Mutating a nanobody against a lipoyl domain-containing protein

The target is a lipoyl domain-containing protein from Comamonadaceae: MRRELLVPKLGLTMAEGTLVEWMVKPGDAFRADQSIFVIESEKAATEIPAEADGTLLEITAELGATLAVGTVIGFWDDGAAGAGATAGAPSPPTSAQPPAPA

The starting nanobody, numbered sequentially rather than by an antibody scheme, is: QVQLVESGGGLVQAGGTLKLSCAASGSIASFLGMAWYRQAPGKQRELVASITRRDYTLYADSVKGRFTISKDNAENTLYLRMNSLKPEDTAVYYCKALARVRGRLARYWGQGTQVTVSS

A model of the two together, with the target as the first chain:
């Protein structure tokens, strides 16, 4: 699935962060927990890990931009079908699984 | 303090080519990234292209396929090669650098170089 990449909330009082580095480029595959970009708040620069295996598709934010928490800074493909993220493995034809409610 | 000086602007006919340079007074290998911005009369400054210290590039949609950003760490110079120029590319072009100085982010801007594309 194509998913948005967002500026995360890194602390209780954080309203914005500065995009200071990309660790991957469009077309790169990455693994869950691999660092994909760096956000600097007033306190520190923090490497932001991928939440799942995926591929970076597009970058939409400028390096050095100060951006509100939740701003879209790119897009990535998690390889998940429909509501069925059937592991981060490359399994594009698996789109029939329903979402699992908590 | 880092100083950035742009050069290579000028008047060119539509379809033409220009190569902009941005000379830095310090080592650009340590910068987090560099970029070209432009500002046309009556418009806000906009990103044209950027390059990170890992050589990852990003281009505005309006210039993809026509412009190429590059840098030379040995010469401490950022470049923008502009092909197939259009009148709408007319603007002052600015060089920008992002660096970390004593643990804090620092942003440096050049003075700009005029590019004018006649129809």
């Amino acid at each position: 699935m194509r998913r948005e990449l967002l500026v995360p909330k890194l602390g209780l009082t954080m309203a914005e962060g500065t995009l200071v580095e990309w660790m991957v480029k469009p077309g790169d595959a990455f693994r869950a927990d691999q660092s994909i970009f760096v956000i600097e708040s007033e306190k520190a620069a923090t490497e932001i890990p991928a939440e799942a295996d995926g591929t970076l598709l597009e970058i939409t934010a400028e390096l050095g931009a100060t951006l509100a928490v939740g701003t879209v800074i790119g897009f990535w493909d998690d390889g998940a079908a429909g509501a069925g993220a059937t592991a981060g493995a490359p399994s594009p034809p698996t789109s029939a699984q329903p979402p699992a409610p908590a | 303090q880092v100083q950035l000086v742009e050069s290579g602007g000028g008047l060119v006919q539509a379809g033409g080519t220009l190569k902009l340079s941005c000379a830095a007074s310090g080592s650009i290998a340590s910068f987090l990234g560099m970029a070209w911005y432009r500002q046309a009369p009556g418009k806000q400054r906009e990103l044209v292209a950027s390059i990170t210290r890992r050589d990852y590039t990003l281009y505005a949609d309006s210039v993809k396929g026509r412009f190429t950003i590059s840098k030379d760490n040995a010469e401490n110079t950022l470049y923008l090669r502009m092909n197939s120029l259009k009148p709408e590319d007319t603007a002052v072009y600015y060089c920008k650098a992002l660096a970390r100085v004593r643990g804090r982010l620092a942003r440096y801007w050049g003075q700009g170089t005029q590019v004018t594309v006649s129809s």

All structures and outcomes here come from computational prediction, not from measurement.

Round 1 changes binder leucine 98 to phenylalanine in CDR3, where the leucine rests on target Leu63 and Gly64. After this mutation, predicted affinity is about level with the starting design, which remains the parent sequence. The larger ring also reaches target Thr18 and Val20, without evident benefit.

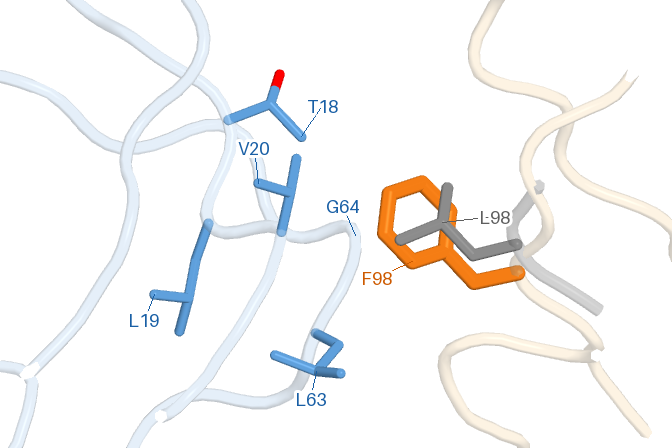
Leucine 98 to phenylalanine near target Thr18, Val20, Leu63 and Gly64, with the old side chain gray, the new one orange and target residues blue. In every panel, a dashed line is a polar contact in that particular model; the text follows the consensus of the predictions, so the two can differ.

Round 2 combines arginine 53 to tyrosine in CDR2 with leucine 98 to phenylalanine and arginine 107 to alanine in CDR3. Binder Arg53 forms a salt bridge with target Glu21, and Arg107 hydrogen-bonds to the target's Gly64 backbone. When these are introduced, the modelled complex is far weaker, and the parent sequence stays. No reliable pose emerges. Since the phenylalanine alone is tolerated, replacing one or both arginines is the likely cause.

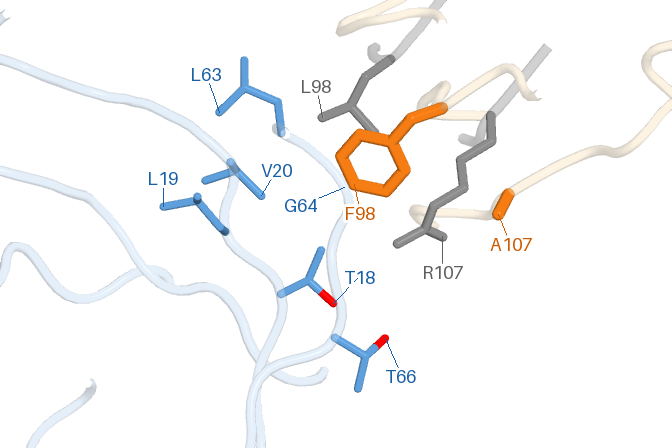
Leucine 98 to phenylalanine and arginine 107 to alanine near target Val20, Leu63 and Gly64.

Round 3 changes leucine 98 to phenylalanine, valine 101 to isoleucine and arginine 107 to glutamine, all in CDR3. The leucine and arginine meet the target around Gly64, while the valine has no steady contact. Together they make the predicted interaction stronger, and all are carried forward. Binder Phe98 covers target Val20, Leu63 and Gly64, Gln107 keeps the backbone hydrogen bond, and Ile101 finds no steady partner. Broader packing with that bond preserved may help, but no single mutation can be credited.

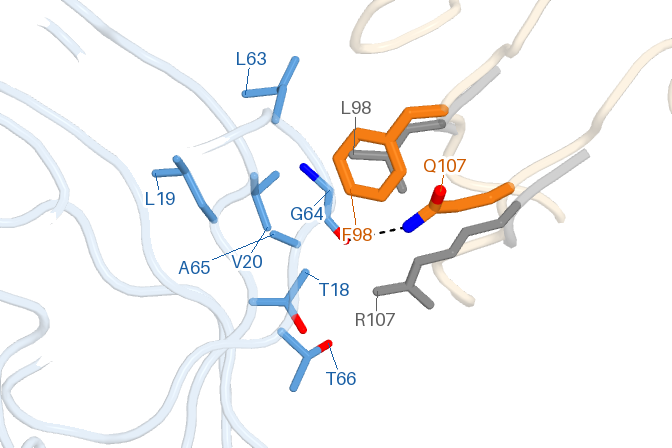
Leucine 98 to phenylalanine and arginine 107 to glutamine near target Val20, Leu63 and Gly64.

Round 4 changes tyrosine 56 to alanine in CDR2, removing a ring that lies against target Val24 and Lys25. With alanine in place, the binder is predicted to outbind the parent sequence, and replaces it. Binder Ala56 contacts target Trp22 and Lys25, while binder Leu58 gains target Thr60 and Ala61. The small side chain probably lets CDR2 settle more closely.

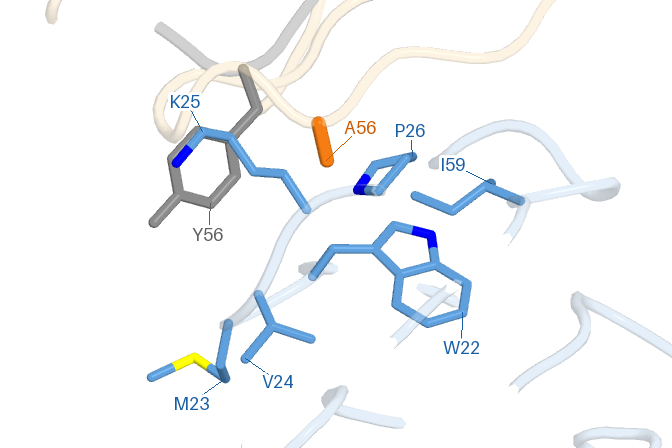
Tyrosine 56 to alanine near target Trp22, Val24 and Lys25.

Round 5 changes alanine 56 to tyrosine, threonine 57 to isoleucine and phenylalanine 98 to leucine. On the target, the alanine touches Trp22 and Lys25, the threonine grazes Pro26 and Ile59, and the phenylalanine covers Val20, Leu63 and Gly64. The set greatly weakens predicted binding and is dropped. The binder cannot be placed confidently. Both reversions are tolerated in the starting design, which casts suspicion on binder Ile57 without isolating it.

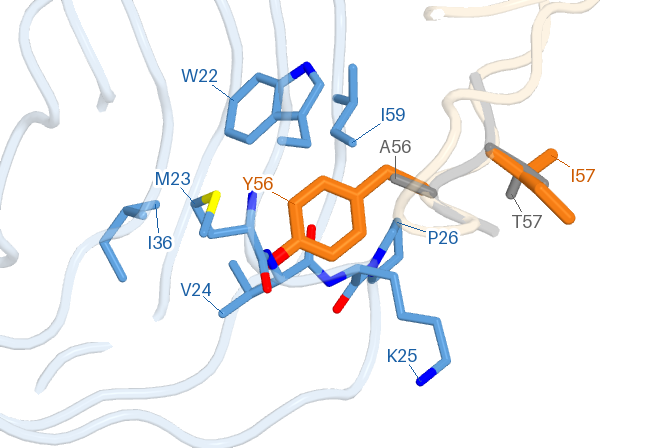
Alanine 56 to tyrosine and threonine 57 to isoleucine, overlaid on the parent pose near target Trp22, Lys25, Pro26 and Ile59.

Round 6 changes arginine 53 to asparagine and, in CDR3, lysine 96 to histidine and arginine 100 to asparagine. The old residues form salt bridges with target Glu21, Glu62 and Glu40, respectively. This binder is predicted to underperform the parent sequence by far and is set aside. It has no dependable pose, plausibly because so much positive charge is withdrawn from an acidic surface.

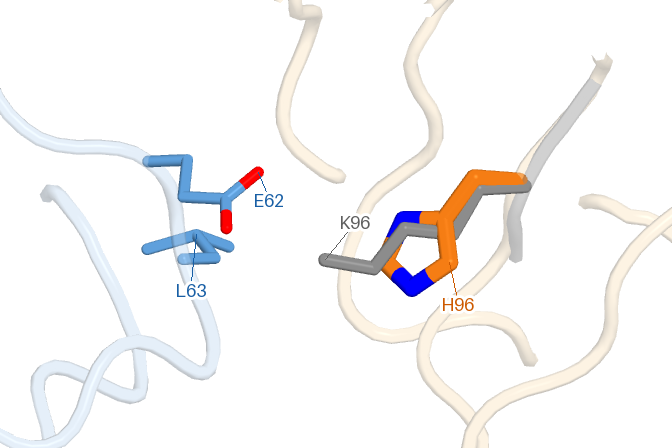
Lysine 96 to histidine, overlaid on the parent pose near target Glu62 and Leu63.

Round 7 changes arginine 54 to glutamine in CDR2. The arginine forms a salt bridge with target Glu21 and leans on target Met23. After this mutation, the binder shows a loss in predicted affinity, so arginine stays. Glutamine still hydrogen-bonds to target Glu21, but a shorter, neutral side chain apparently cannot replace the charge pairing and packing.

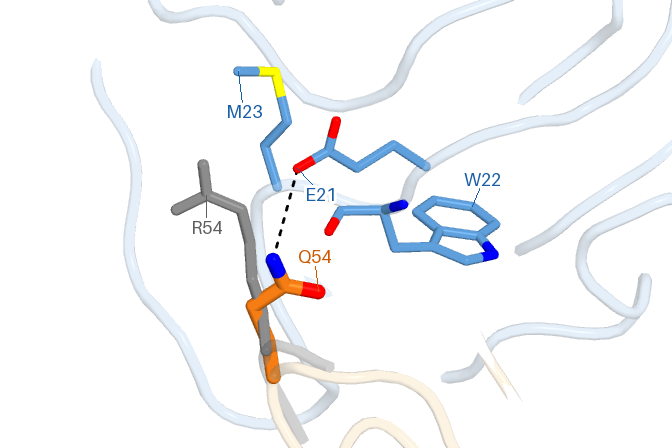
Arginine 54 to glutamine near target Glu21, Trp22 and Met23.

Round 8 changes alanine 29 to serine and phenylalanine 31 to isoleucine in CDR1, and alanine 106 to isoleucine in CDR3. None of the old residues steadily touches the target. When these are introduced, the modelled complex is tighter, and the variant becomes the parent sequence. The new residues make no steady contact either, and binder Arg53 loses its salt bridge to target Glu21. The contacts do not explain the gain.

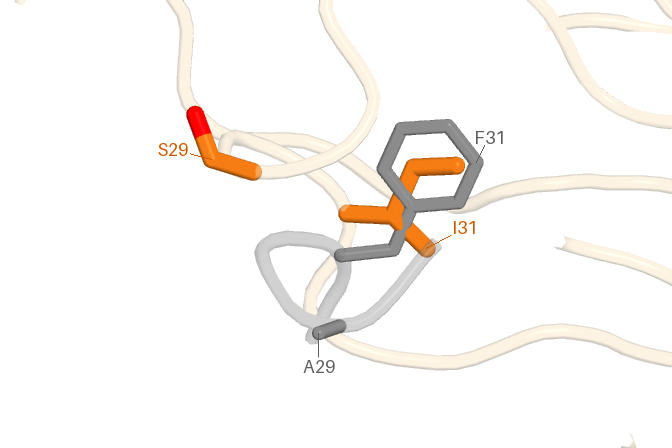
Alanine 29 to serine and phenylalanine 31 to isoleucine, with the old binder overlaid on the new pose and no target residue close enough to draw.

Round 9 changes leucine 32 to threonine, leucine 58 to valine and leucine 105 to methionine, one in each CDR. On the target, the first brushes Val20 and Leu63, the second lies along Ile59, Thr60 and Ala61, and the third covers Thr18 and Val20. The mutations make the predicted interaction far weaker and are discarded. With no trustworthy pose, disturbed hydrophobic fit is only a guess.

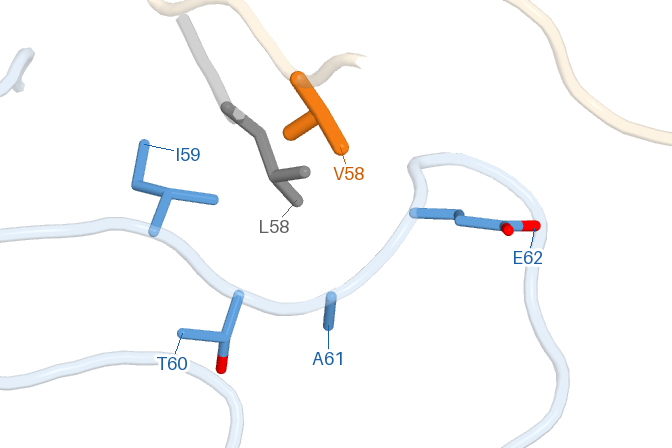
Leucine 58 to valine near target Ile59, Thr60 and Ala61.

Round 10 changes glycine 33 to serine in CDR1, arginine 54 to glutamate and leucine 105 to threonine. The glycine skims target Leu63, the arginine pairs with target Glu21, and the leucine meets target Thr18 and Val20. With these in place, the binder is expected to fall far short of the parent sequence, which stands. Its placement is uncertain. Repulsion between the new glutamate and target Glu21 is plausible, though lost nonpolar packing may contribute.

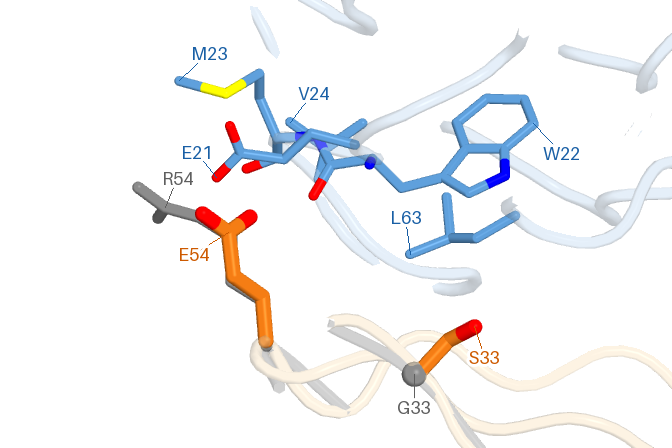
Arginine 54 to glutamate and glycine 33 to serine, overlaid on the parent pose near target Glu21, Met23 and Leu63.

Round 11 changes arginine 54 to histidine, aspartate 55 to arginine and arginine 100 to leucine. The old arginines pair with target Glu21 and Glu40, and the aspartate lightly touches target Lys25. The combination sharply weakens computed binding and is not kept. No pose is convincing. Removing both salt bridges while putting positive charge near a lysine could account for this.

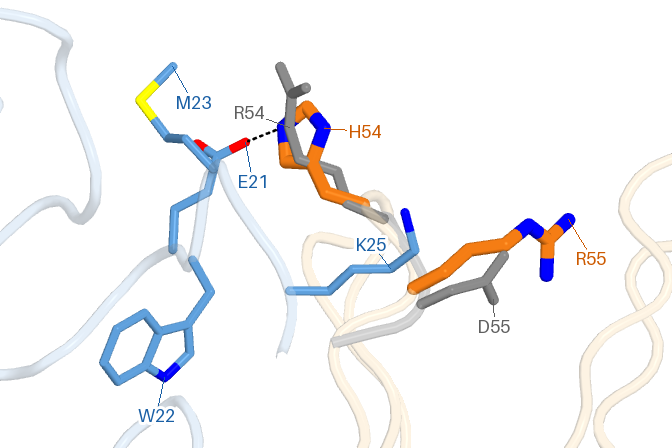
Arginine 54 to histidine and aspartate 55 to arginine near target Glu21, Met23 and Lys25.

Round 12 changes threonine 52 to isoleucine in CDR2, leucine 58 to glutamate and leucine 105 to phenylalanine. The threonine contacts target Leu63, and the leucines cover the target's Ile59 and Val20 patches. This binder is predicted to trail the parent sequence by far and is dropped. Its pose is unresolved, but a charge in a packing site and crowding by larger side chains are both candidate causes.

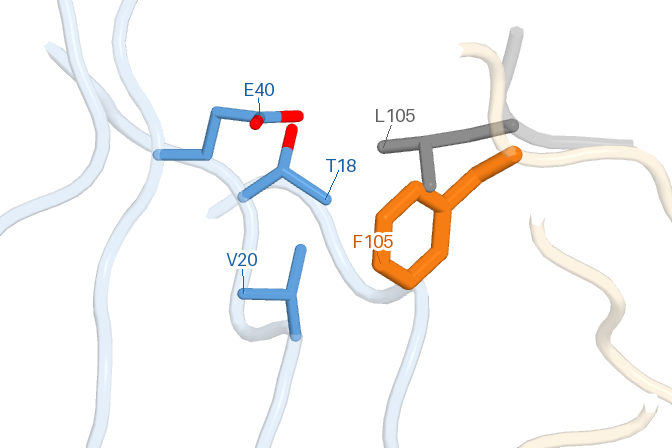
Leucine 105 to phenylalanine, overlaid on the parent pose near target Thr18, Val20 and Glu40.

Round 13 changes only phenylalanine 98 to leucine, over target Val20, Leu63 and Gly64. Afterwards, the binder shows rough parity in predicted affinity with the parent sequence, which keeps phenylalanine. Leucine holds target Leu63 and Gly64, while both it and binder Leu105 lose target Val20. As in round 1, either side chain seems sufficient.

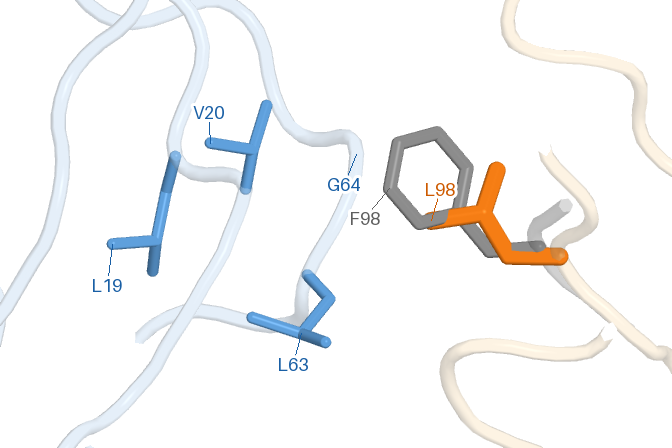
Phenylalanine 98 to leucine near target Val20, Leu63 and Gly64.

Round 14 changes leucine 32 to isoleucine, alanine 56 to leucine and lysine 96 to valine. On the target, the leucine grazes Val20 and Leu63, the alanine meets Trp22 and Lys25, and the lysine pairs with Glu62. When these are introduced, the modelled complex is much weaker, and none is retained. There is no reliable pose. The lost salt bridge and added bulk at binder position 56 are reasonable suspects.

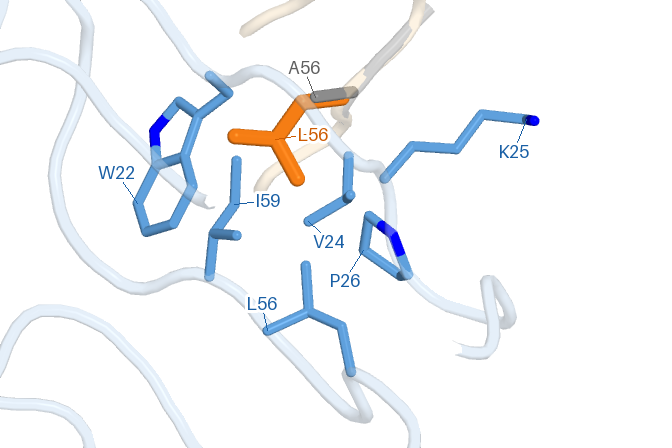
Alanine 56 to leucine, overlaid on the parent pose near target Trp22, Val24 and Lys25.

Round 15 changes alanine 56 to isoleucine, phenylalanine 98 to isoleucine and glutamine 107 to threonine. The alanine sits against target Trp22 and Lys25, the phenylalanine spans target Val20, Leu63 and Gly64, and the glutamine now only brushes that glycine. The mutations make the predicted interaction far weaker, so the parent sequence stays. Binder Ile56 adds target Val24, but binder Ile98 scarcely reaches its patch and Thr107 has no steady contact. These beta-branched residues may fit CDR3 poorly, although position 56 could share the blame.

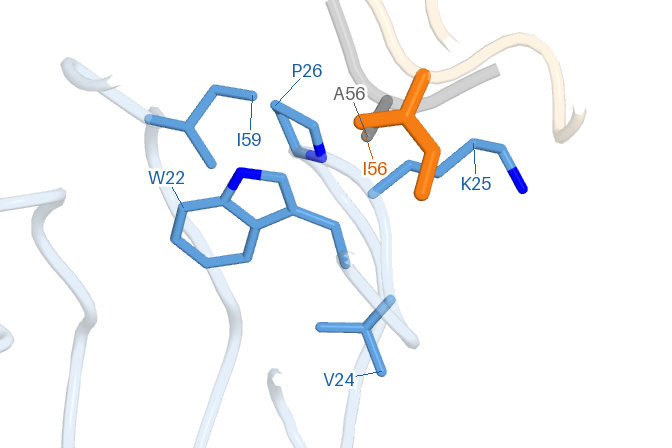
Alanine 56 to isoleucine near target Trp22, Val24 and Lys25.

Round 16 changes alanine 35 to leucine in CDR1, phenylalanine 98 to histidine and leucine 105 to valine. The alanine just reaches target Glu62, and the other two share target Val20. With these in place, the binder is predicted to underperform the parent sequence severely and is discarded. No clear pose emerges. A more polar ring and a shorter neighbour may cover the valine poorly, or the new leucine may crowd the glutamate.

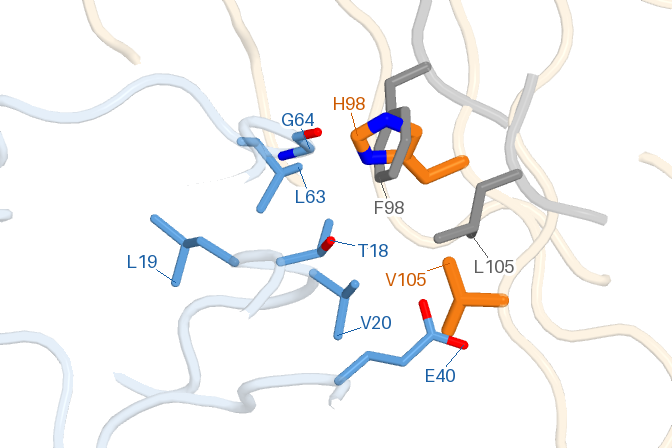
Phenylalanine 98 to histidine and leucine 105 to valine near target Thr18, Val20 and Leu63.

Round 17 changes leucine 58 to tyrosine, phenylalanine 98 to leucine and glutamine 107 to arginine. The old leucine follows target Ile59 through Ala61, and the other two sit by target Gly64. The set greatly weakens predicted binding and is rejected. Binder Tyr58 lacks the contact with target Ala61, while Arg107 restores the backbone hydrogen bond. Since binder Leu98 alone is neutral and Arg107 is tolerated at the start, an ill-fitting tyrosine is the likeliest, though unproven, cause.

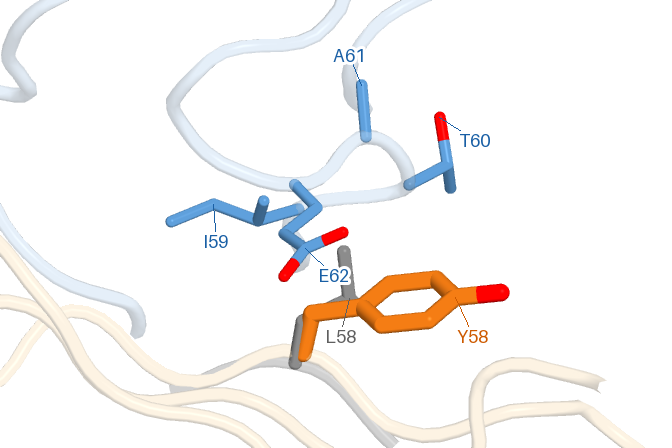
Leucine 58 to tyrosine near target Ile59, Thr60 and Ala61.

Round 18 changes threonine 52 to glycine, threonine 57 to leucine and leucine 105 to glycine. On the target, the first rests on Leu63, the second skims Pro26 and Ile59, and the third covers Thr18 and Val20. This binder falls far below the parent sequence in computed binding and is dropped. Binder Gly52 hardly meets the target, Gly105 has no steady contact, and Leu57 adds none. Lost packing probably outweighs the contacts gained elsewhere.

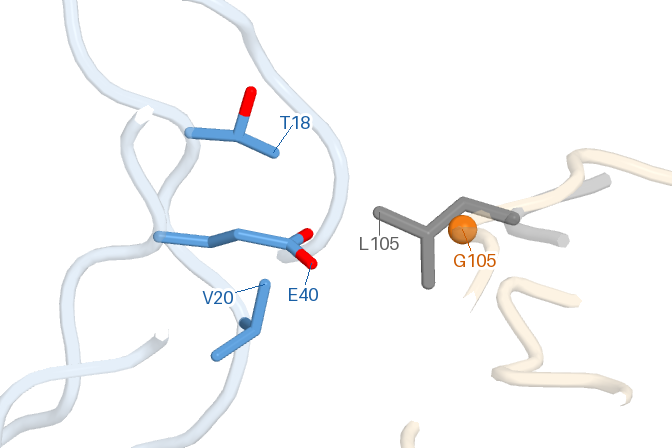
Leucine 105 to glycine near target Thr18, Val20 and Glu40.

Round 19 changes arginine 54, leucine 58 and glutamine 107 each to asparagine. They respectively pair with target Glu21, lie along target Ile59 through Ala61, and graze target Gly64. After these mutations, the binder shows a large loss in predicted affinity, and the parent sequence stands. The pose is indeterminate, but short, neutral amides are unlikely to supply either the salt bridge or the nonpolar packing.

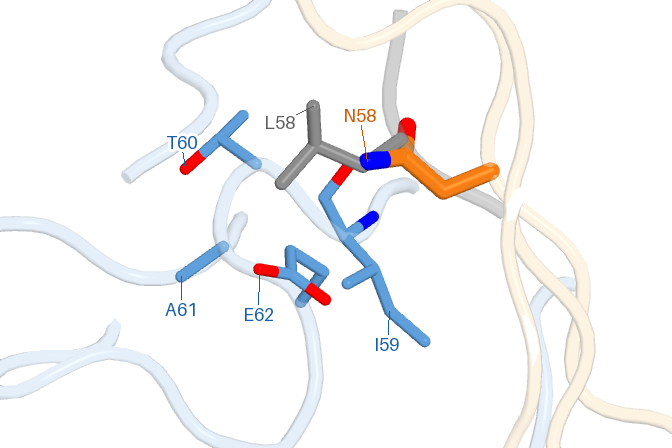
Leucine 58 to asparagine near target Ile59, Thr60 and Ala61.

The best design is the one from round 8, predicted to bind far better than the start: QVQLVESGGGLVQAGGTLKLSCAASGSISSILGMAWYRQAPGKQRELVASITRRDATLYADSVKGRFTISKDNAENTLYLRMNSLKPEDTAVYYCKAFARIRGRLIQYWGQGTQVTVSS

It carries Ser29, Ile31, Ala56, Phe98, Ile101, Ile106 and Gln107, and its interface is modelled with confidence.

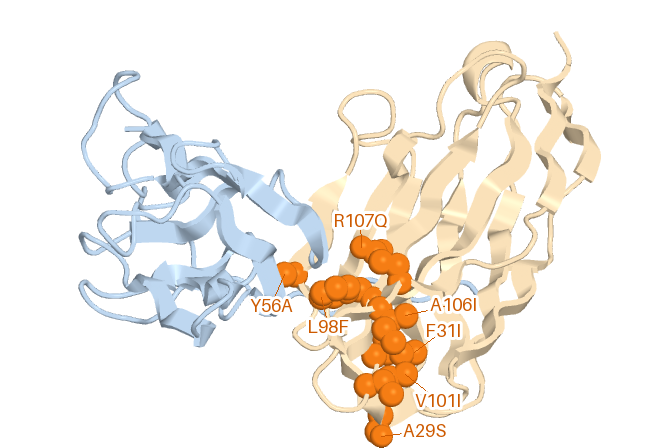
The final complex, with the target pale blue, the binder pale orange and side chains that differ from the start as orange spheres.

The predictions favor a binder that meets this target's glutamates with positive charge. Binder Arg54, Lys64, Lys96 and Arg100 pair with target Glu21, Glu58, Glu62 and Glu40, respectively, though only Arg54 is tested alone. Framework Tyr37 and Leu47, never mutated, also hold target Glu62, the tyrosine through a hydrogen bond.

Between those charges, the predictions favor closely fitted side chains at these binder positions: threonine at 52 against target Leu63, a small alanine at 56 against target Trp22 and Lys25, leucine at 58 along target Ile59 through Ala61, phenylalanine or leucine at 98 over target Leu63 and Gly64, and leucine at 105 over target Thr18 and Val20. Single mutations argue against tyrosine at 56 and against neutralizing Arg54. On the less specific evidence of combined mutations, the predictions also discourage removing the charges at 96 and 100, replacing the leucines at 58 and 105, and enlarging binder Thr57.